The target is a DUF559 domain-containing protein from Sphingomonas, and the sequence used here may be a single domain of it.

Target sequence: MLKGNGRSYRRAKRLRREMTLPEVLLWQAVRGRDGEKWRKQHPAGPYILDFYCDAVRLCVEIDGEMHAHGTAPAADARRDAWLAAEGVATLRIPAVEVLNNLDGLVMWIGEVVAERRRDIRGG

The site is a mostly helical surface with an adjoining strand and loops, where hydrophobic side chains lie among charged ones. The binder is an antibody Fv.

Starting design: VH: EVQLQQSGPELVKPGASVKMSCKASGYIFTYGKMHWVKQKPGQGLEWIGYIDLQIGLTKYNEKFKGKATLTSDKSSSTAYMELSSLASEDSAVYYCARGIPFPYFEYWGQGTLVTVSA VL: NIMMTQSPSSLAVSAGEKVTMSCKSSQSLLDTYFGINRLAWYQQKPGQSPKLLIYWASKRDSGVPDRFTGSGSGTDFTLTISSVQAEDLAVYYCHQYYSGHTFGGGTKLEIK

Computed backbone of the complex, before any changes:
């Protein structure tokens, strides 16, 4: 299981109580659907992952959320590189698409899960 | 507006390989997949496979494993398909197609004609 | 692997007539979480790329005329053209996107 630090753990606990509408909708649509365990607001080192599936080492991130810092592609690249070093792939999704195209996103995520499961299990 | 622009027709000899391109514009390139579809003259549509444009995972129809190789280049917003060991049955129009992010094909390229001739 | 069977393979009708064509899948295409069938219909006019007509078995794509109606659920699906026009000359394909991707063999519509 990918693990956070004390600071990211405490921050993740607060964020779970303050999920945005796109986060709530995506969470409700993906949890339990693929037969895999999903975690929300999962602490991972110094970071907090929107959604994480440890079984296939997949992180799903919702872009364009109203956070205090509308941070740049450079910060995203550092986070993604850190996760990749831990064997974790990151799938980024625009927040507006969660609101408008949820069933398509759920299909996309499910296909990524299935292909990663195949790759990790060798078949 | 979303557009898929494919590379031009190819005339190739048996045993050769061909690599064709599909340049996407009008929306976020990495949002979803690029699919490829074969149509032999006067015949129906046959799904070849897809590439996930964000994470690079591929899935192939079993019939095309070893025949087709799908790649992409985020920096140029272009997806590629290479066909290897070409034979006469590979003569067809090849389409790229995608939904954003839906798995039904809302957008289609104009097709790339491949003709395999001695 | 999901097999798709279209019928008839071809038909010819006069302008203004009603046309119905069938698409059957070897497995249910119903997504029970969303309550939608993962089936699409495409129109391919001579010399052109396929064009999306219908998704979710019954939802018309933007700009598709009202005379095109998709219906059915599970394994049995129908495309209906209520009053055929000359520009409807095409081959029509169904497409399952429930698991992998499979096209039906097509139905060729000719106008007498």
């Amino acid at each position: 299981m990918l693990k956070g630090n004390g600071r990211s753990y405490r921050r993740a606990k607060r964020l779970r109580r303050e999920m945005t509408l796109p986060e709530v909708l995506l969470w409700q649509a993906v949890r339990g659907r693929d037969g895999e365990k999903w975690r929300k607001q999962h602490p991972a080192g110094p970071y907090i992952l929107d959604f994480y599936c440890d079984a296939v080492r997949l992180c799903v991130e919702i872009d364009g959320e109203m956070h205090a810092h509308g941070t740049a592609p450079a910060a995203d690249a550092r986070r993604d590189a850190w996760l990749a070093a831990e064997g974790v792939a990151t799938l980024r999704i625009p927040a507006v698409e969660v609101l408008n195209n949820l069933d398509g996103l759920v299909m996309w995520i499910g296909e990524v899960v299935a292909e990663r499961r195949r790759d990790i299990r060798g078949g | 507006e979303v557009q898929l622009q494919q590379s031009g027709p190819e005339l190739v000899k048996p045993g050769a390989s061909v690599k064709m391109s599909c340049k996407a514009s009008g929306y976020i390139f990495t949002y979803g997949k690029m699919h490829w579809v074969k149509q032999k003259p006067g015949q129906g549509l046959e799904w070849i496979g897809y590439i996930d444009l964000q994470i690079g995972l591929t899935k192939y129809n079993e019939k095309f494993k070893g025949k087709a190789t799908l790649t992409s280049d985020k920096s140029s917003s272009t997806a590629y398909m290479e066909l290897s060991s070409l034979a006469s049955e590979d003569s067809a129009v090849y389409y790229c197609a995608r939904g954003i992010p839906f798995p039904y094909f809302e957008y289609w390229g104009q097709g790339t004609l491949v003709t395999v001739s001695a | 692997n999901i097999m798709m069977t279209q019928s008839p393979s071809s038909l010819a009708v006069s302008a203004g007539e009603k046309v119905t064509m069938s698409c059957k899948s070897s497995q249910s295409l119903l997504d029970t979480y969303f309550g939608i069938n993962r089936l699409a219909w495409y129109q391919q006019k001579p010399g052109q790329s396929p064009k999306l007509l219908i998704y979710w078995a019954s939802k018309r794509d933007s700009g598709v005329p009202d005379r095109f109606t998709g219906s059915g659920s599970g394994t049995d699906f129908t495309l209906t053209i209520s009053s055929v026009q000359a520009e409807d000359l095409a081959v029509y394909y169904c497409h399952q996107y429930y698991s992998g991707h499979t096209f039906g063999g097509g139905t060729k519509l000719e106008i007498k």

None of these binders has been made or assayed; all structures and binding effects are predictions. H: and L: mark the binder's heavy and light chains, and unprefixed residues belong to the target. Numbering runs sequentially along each chain, not by an antibody scheme.

The starting design is the first baseline. Its CDR-H1 lies against Pro94, Glu97, Leu105, Trp108 and Glu111, and CDR-H2 reaches the strand at Leu91 and Arg92. CDR-H3 covers the stretch from Asn101 to Met107, while the light chain gathers around Arg33 and Asp103.

Candidate 1 carries H:F102D; predicted standing against the baseline: far below it. H:Phe102 in CDR-H3 rests against Asn101, Asp103 and Gly104, and with aspartate there the binder cannot be placed reliably. Losing the ring while bringing a negative charge near Asp103 may be too costly in this background.

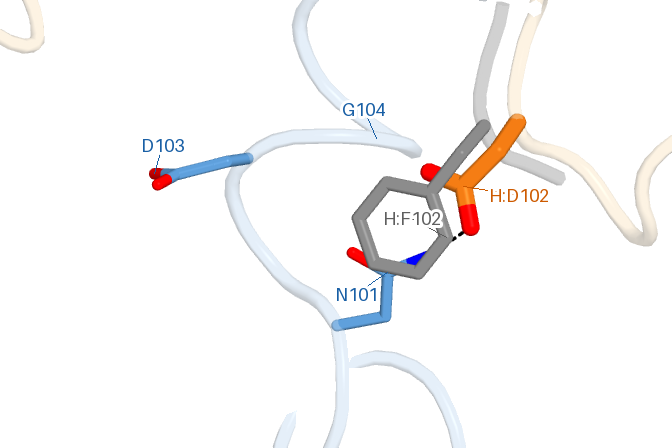
H:F102D laid onto the baseline pose near Asn101, Asp103 and Gly104, with the old side chain gray, the new one orange and target residues blue. Dashes in these pictures mark polar contacts in a single prediction; some don't hold up in repeat predictions, and the text doesn't count them.

With H:G32L, H:K33H, H:Q54T and H:F102Q, candidate 2 is expected to bind far less avidly. In the baseline, H:Lys33 forms a salt bridge with Glu111, H:Gln54 hydrogen-bonds to the Arg92 backbone, and H:Gly32 grazes Trp108. The variant has no dependable pose, and with all three heavy-chain loops altered, no single mutation can be blamed.

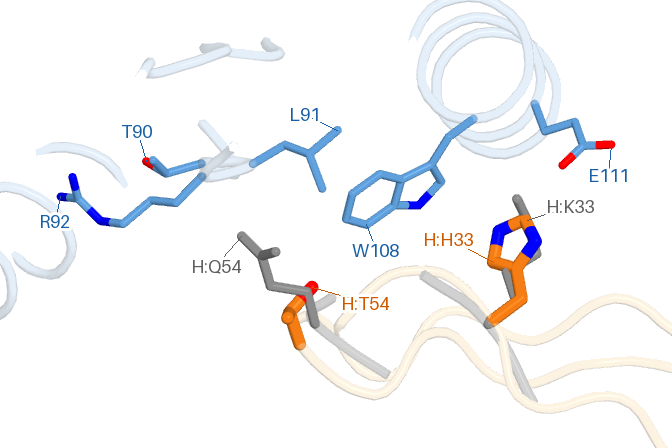
H:Q54T and H:K33H overlaid on the baseline pose, with Leu91, Arg92, Trp108 and Glu111.

In candidate 3, H:I55E, H:L57F, H:I100A and H:P103D are predicted to render the binder much less potent. H:Ile55 sits against Val112 and H:Pro103 against Met107, whereas H:Leu57 and H:Ile100 only skim the target. The new contacts are unresolved, but placing carboxylates against hydrophobic partners is a plausible cost.

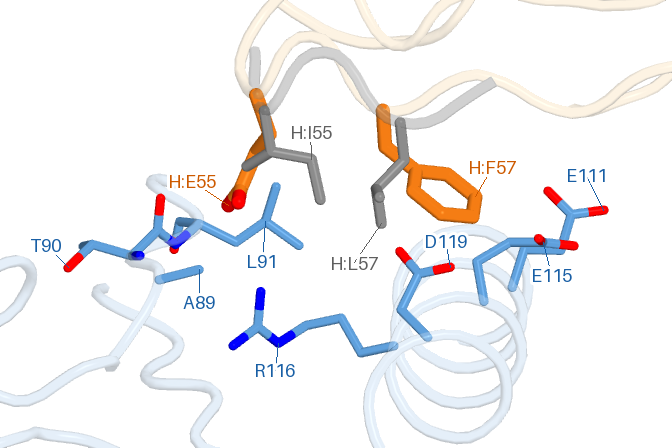
H:I55E and H:L57F on the baseline pose, with Ala89, Leu91, Glu111, Glu115 and Arg116.

Candidate 4 pairs H:Y27F with H:G32N, and the prediction, in brief, is much worse. Phenylalanine lacks the hydroxyl that H:Tyr27 offers Glu97, and asparagine adds bulk where glycine lies close to Trp108. No trustworthy complex emerges to separate the two effects.

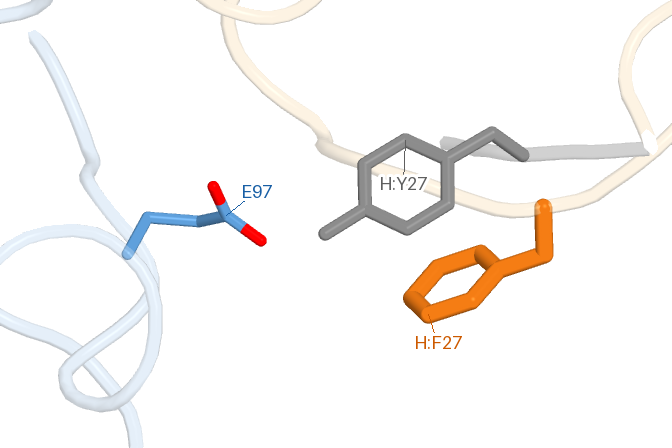
H:Y27F superimposed on the baseline pose beside Glu97.

With L:D31Y in candidate 5, the modelled association deteriorates sharply. L:Asp31 in CDR-L1 forms a salt bridge with Arg33, which a neutral tyrosine cannot replace, and the binder's placement becomes uncertain. As the mutation stands alone, this position seems to need the charge, the small size or both.

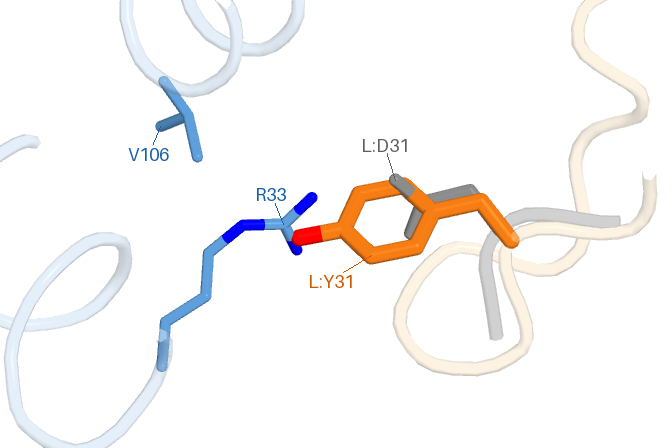
L:D31Y laid onto the baseline pose, with Arg33 and Val106.

Candidate 6, the H:Y27R, H:Q54M, L:D31W and L:I36Y variant, is computed to perform far worse than the baseline. It replaces the polar partners of Glu97, Arg92 and Arg33, enlarges a residue lying against Asp103, and yields no reliable pose. An aromatic in place of L:Asp31 echoes candidate 5, though the other mutations may contribute.

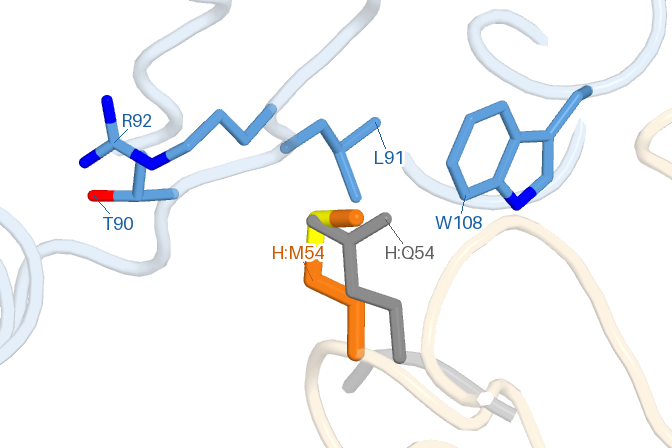
H:Q54M with Thr90, Leu91, Arg92 and Trp108.

Candidate 7 carries H:Y31V and H:G32Q; predicted standing: it greatly underperforms the baseline. H:Tyr31 spreads over Pro94, Glu97, Leu105 and Trp108 and hydrogen-bonds to Glu97. A short, branched valine may not reach this patch, or glutamine may crowd the loop; without a settled pose, both remain guesses.

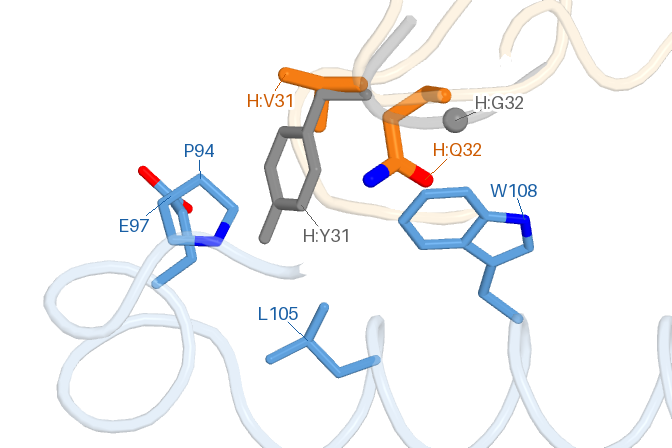
H:Y31V and H:G32Q on the baseline pose, with Pro94, Glu97, Leu105 and Trp108.

With L:Y33N and L:R38M, candidate 8 is predicted to bind less avidly. L:Tyr33 touches Ala29 and hydrogen-bonds to the Gln28 backbone, while L:Arg38 pairs with Asp103 and leans on Met107. Methionine would remove the repulsion between L:Arg38 and Arg33, but that relief apparently does not cover what the pair gives up. The new geometry is uncertain.

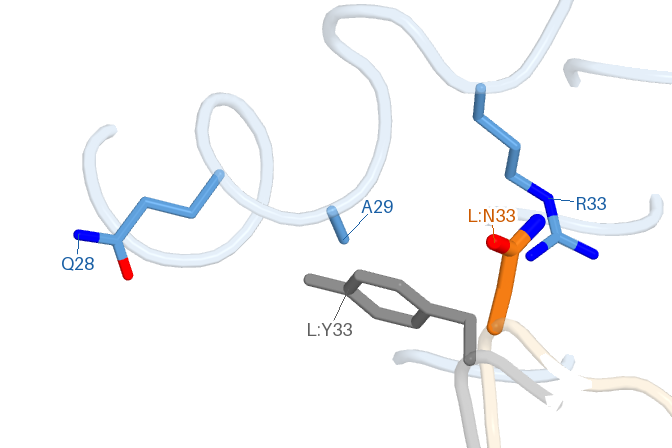
L:Y33N overlaid on the baseline pose, with Gln28, Ala29 and Arg33.

In candidate 9, H:F102D and L:F34L are predicted to make the binder more potent. H:Asp102 trades the ring's packing for a hydrogen bond to Asn101. L:Leu34 settles on Met107, where the phenylalanine lay against Leu102, Asp103 and Val106. Nearby, L:Tyr33 shifts from Gln28 and Ala29 to Arg33, and L:Ile36 leaves Asp103.

H:F102D alone fares very poorly in candidate 1, so L:F34L makes the difference between those two designs, perhaps by letting CDR-L1 reseat. Whether leucine would help without the aspartate is untested. Both mutations enter the baseline.

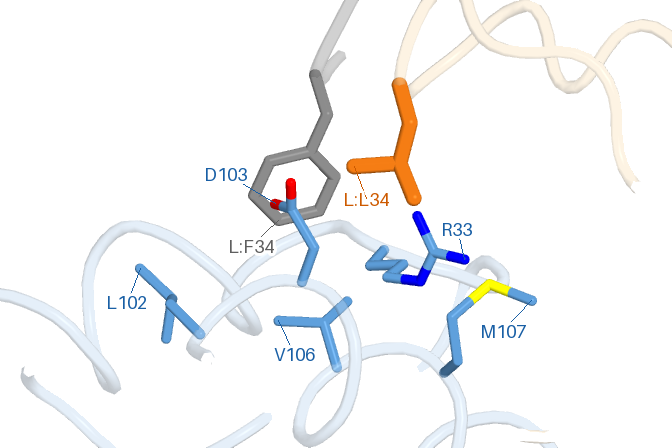
L:F34L with Arg33, Leu102, Asp103, Val106 and Met107.

Candidate 10 combines H:G32L and H:I100D, and the computed verdict is far worse. H:Gly32 only brushes Trp108, as H:Ile100 does Glu97 and Asn101, so lost contacts explain little. The variant cannot be positioned with confidence; crowding by leucine or repulsion between aspartate and Glu97 are possible causes.

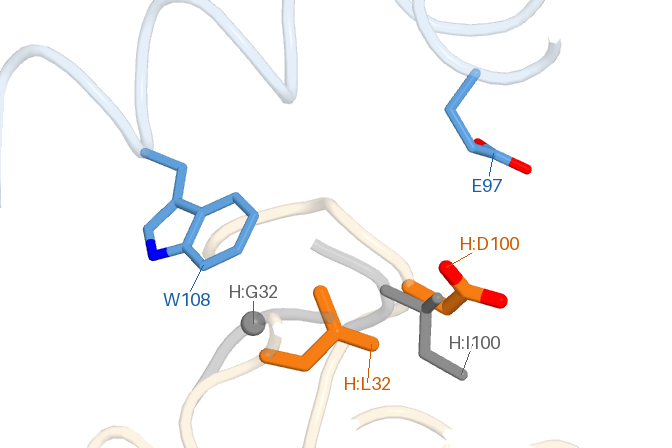
H:I100D and H:G32L superimposed on the baseline pose, with Glu97 and Trp108.

With H:Y27W, H:I28N, H:G32M and H:Q54E in candidate 11, the predicted association weakens greatly. The baseline uses H:Tyr27 to bond with Glu97, H:Ile28 to cover Pro94 and H:Gln54 to hold the Arg92 backbone. All are replaced, the glycine again gains a side chain, and no clear binding mode remains to show which matters most.

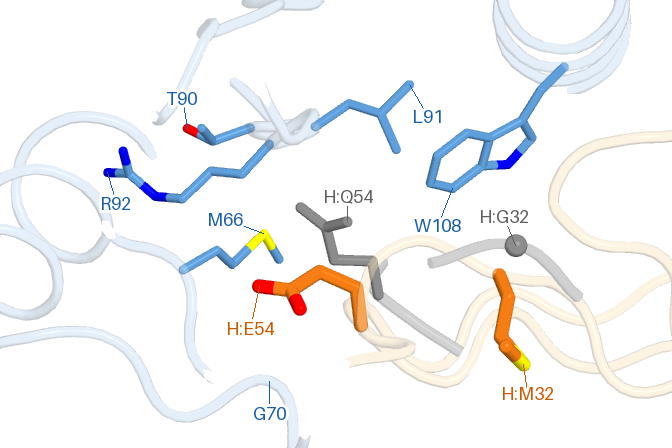
H:Q54E and H:G32M on the baseline pose, with Thr90, Leu91, Arg92 and Trp108.

Candidate 12, the H:D52Y and H:Q54D variant, is modelled as performing far below the baseline. In CDR-H2, H:Asp52 hydrogen-bonds to Trp108, and H:Gln54 lies along Leu91 and Arg92. Tyrosine may be too large for the first site and aspartate too short to keep the backbone bond at the second, although the pose is too uncertain to confirm either.

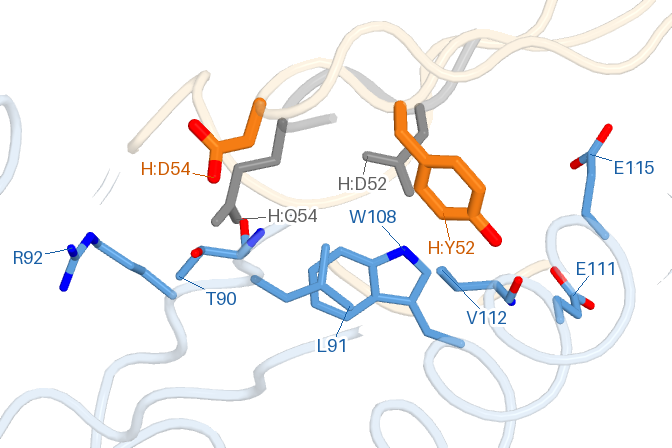
H:Q54D and H:D52Y with Leu91, Arg92, Trp108, Glu111 and Val112.

Candidate 13 carries H:F29L; predicted standing: far behind the baseline. H:Phe29 has no consistent contact with the target, so the interface does not explain why the variant lacks a reliable pose. This phenylalanine usually points into the antibody core and may support the shape of CDR-H1.

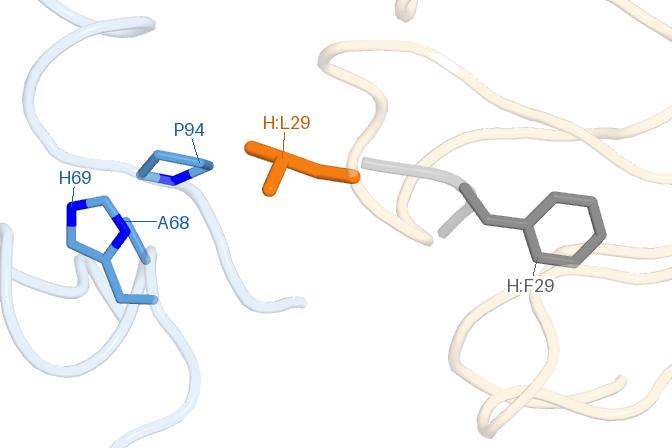
H:F29L with Ala68, His69 and Pro94.

With H:K33M, candidate 14 is expected to bind far more avidly. Methionine gives up the lysine's salt bridge to Glu111 but still lies against that residue and now meets Trp108 too. H:Tyr50 gains a hydrogen bond to Glu111, and H:Ile55 moves from Val112 to Ala89 and Leu91. The H:Tyr27 bond to Glu97 and the packing of H:Asp52 against Trp108 drop out.

A flexible nonpolar side chain plausibly suits the neighboring indole better than a charged one, while tyrosine keeps the glutamate partnered. H:K33M joins the baseline.

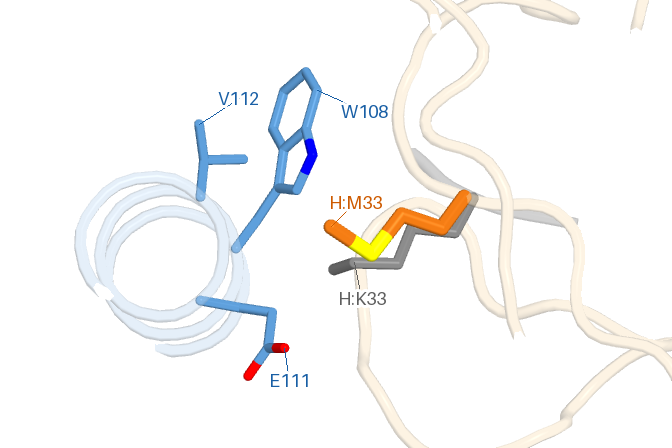
H:K33M with Trp108, Glu111 and Val112.

In candidate 15, H:Y50L, H:D52S, H:I55L and L:Y33F are predicted to leave the binder much less potent. H:Leu50 and H:Ser52 make no lasting target contact, so their predecessors' hydrogen bonds to Glu111 and Trp108 disappear. L:Phe33 stays on Ala29 and Arg33 but lacks the bonds that the baseline tyrosine now makes to the backbone of Ala29 and Arg31. H:Leu55 keeps the isoleucine's partners, while H:Met33, H:Gln54 and H:Leu57 each lose some packing. The missing hydrogen bonds are a likely cause, though none is tested alone.

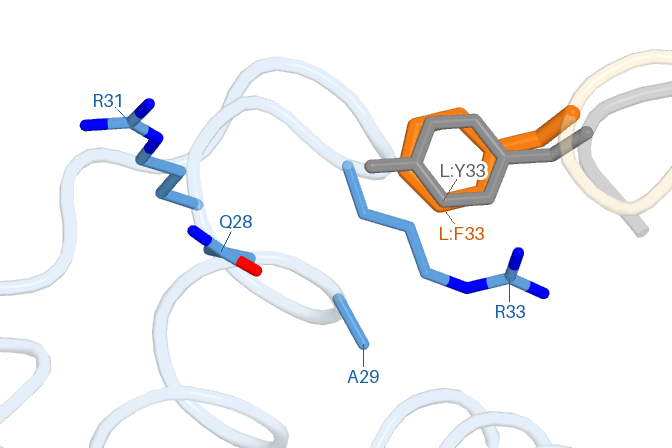
L:Y33F with Gln28, Ala29, Arg31 and Arg33.

Candidate 16 brings H:Y31L, H:I55L, L:Y33D and L:W56K, and in a word the prediction is better. In CDR-L2, L:Trp56 hardly reaches Asp103 and Met107, whereas L:Lys56 lies against Asp103 and forms a salt bridge with it. H:Leu31 keeps Glu97 and Trp108 while releasing Pro94 and Leu105, and H:Leu55 retains Leu91 but not Ala89. L:Asp33 gives up the tyrosine's contacts and only skims Arg33 and Asp34.

Elsewhere, H:Tyr27 regains its bond to Glu97, H:Gln54 leaves Trp108 and H:Leu57 leaves Arg116. The new charge pair may outweigh the lost packing, but the credit belongs to the set. All four mutations pass into the baseline.

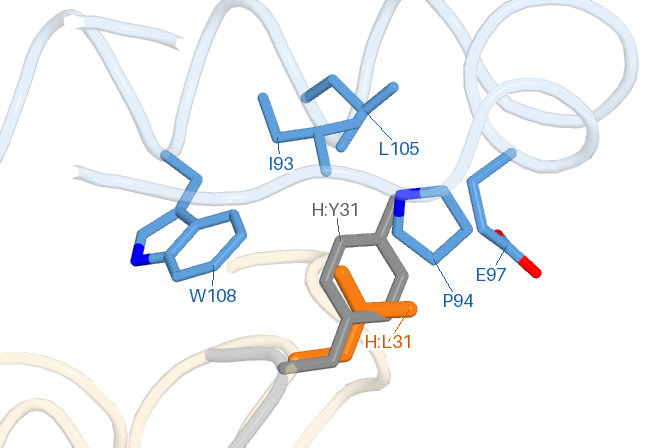
H:Y31L with Ile93, Pro94, Glu97, Leu105 and Trp108.

With H:I28L, H:Y50S, H:D52R and H:D102E in candidate 17, the computed association falls off steeply. H:Ile28 is marginal at Pro94, but H:Tyr50, H:Asp52 and H:Asp102 hydrogen-bond to Glu111, Trp108 and Asn101, respectively. No dependable pose results. Changes in length or charge probably disrupt these bonds, in line with the losses at H:Tyr50 and H:Asp52 in candidate 15.

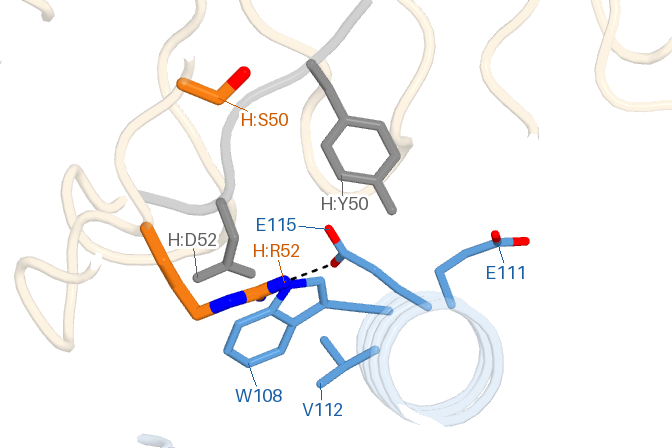
H:D52R and H:Y50S with Trp108, Glu111, Val112 and Glu115.

The best design overall is candidate 16, predicted to bind far better than the start. It carries H:Y31L, H:K33M, H:I55L, H:F102D, L:Y33D, L:F34L and L:W56K, and its interface is modelled with confidence.

Final design: VH: EVQLQQSGPELVKPGASVKMSCKASGYIFTLGMMHWVKQKPGQGLEWIGYIDLQLGLTKYNEKFKGKATLTSDKSSSTAYMELSSLASEDSAVYYCARGIPDPYFEYWGQGTLVTVSA VL: NIMMTQSPSSLAVSAGEKVTMSCKSSQSLLDTDLGINRLAWYQQKPGQSPKLLIYKASKRDSGVPDRFTGSGSGTDFTLTISSVQAEDLAVYYCHQYYSGHTFGGGTKLEIK

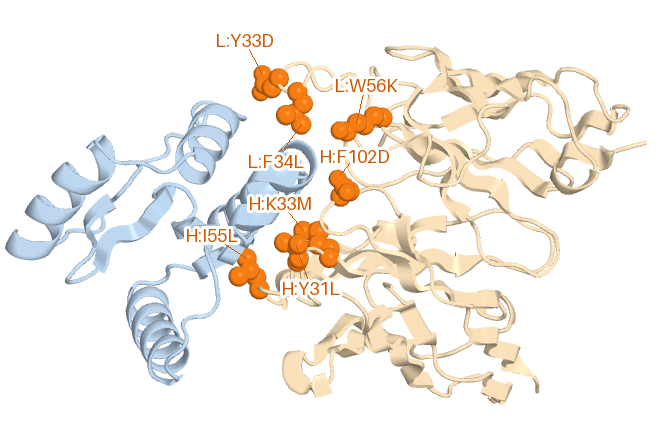
The whole final complex, with the target pale blue, the binder pale orange and side chains that differ from the start as orange spheres.

Against this target, the predictions favor medium-sized nonpolar side chains over the hydrophobic parts of the site. H:Leu31, H:Met33 and H:Pro101 surround Trp108, while H:Pro103, L:Leu34 and L:Ile36 cover Met107. H:Leu55 meets Leu91, and H:Leu57 meets Val112. Methionine in place of H:Lys33 is the clearest single gain, even at the price of a salt bridge.

Around this core, they favor polar groups of suitable reach: H:Tyr27 to Glu97, H:Tyr50 to Glu111, H:Asp52 to Trp108 and H:Gln54 to the Arg92 backbone. H:Asp102 bonds to Asn101, but is favored only in designs that also carry L:Leu34. Opposite charges pair L:Asp31 with Arg33, L:Lys56 with Asp103 and H:Lys59 with Glu111.

The predictions argue most directly against an aromatic in place of L:Asp31 and against trimming H:Phe29 to leucine. On evidence from combined mutations only, they also disfavor adding a side chain at H:Gly32, putting acids at H:55 and H:103, and replacing H:Tyr27, H:Tyr50, H:Asp52 or H:Gln54.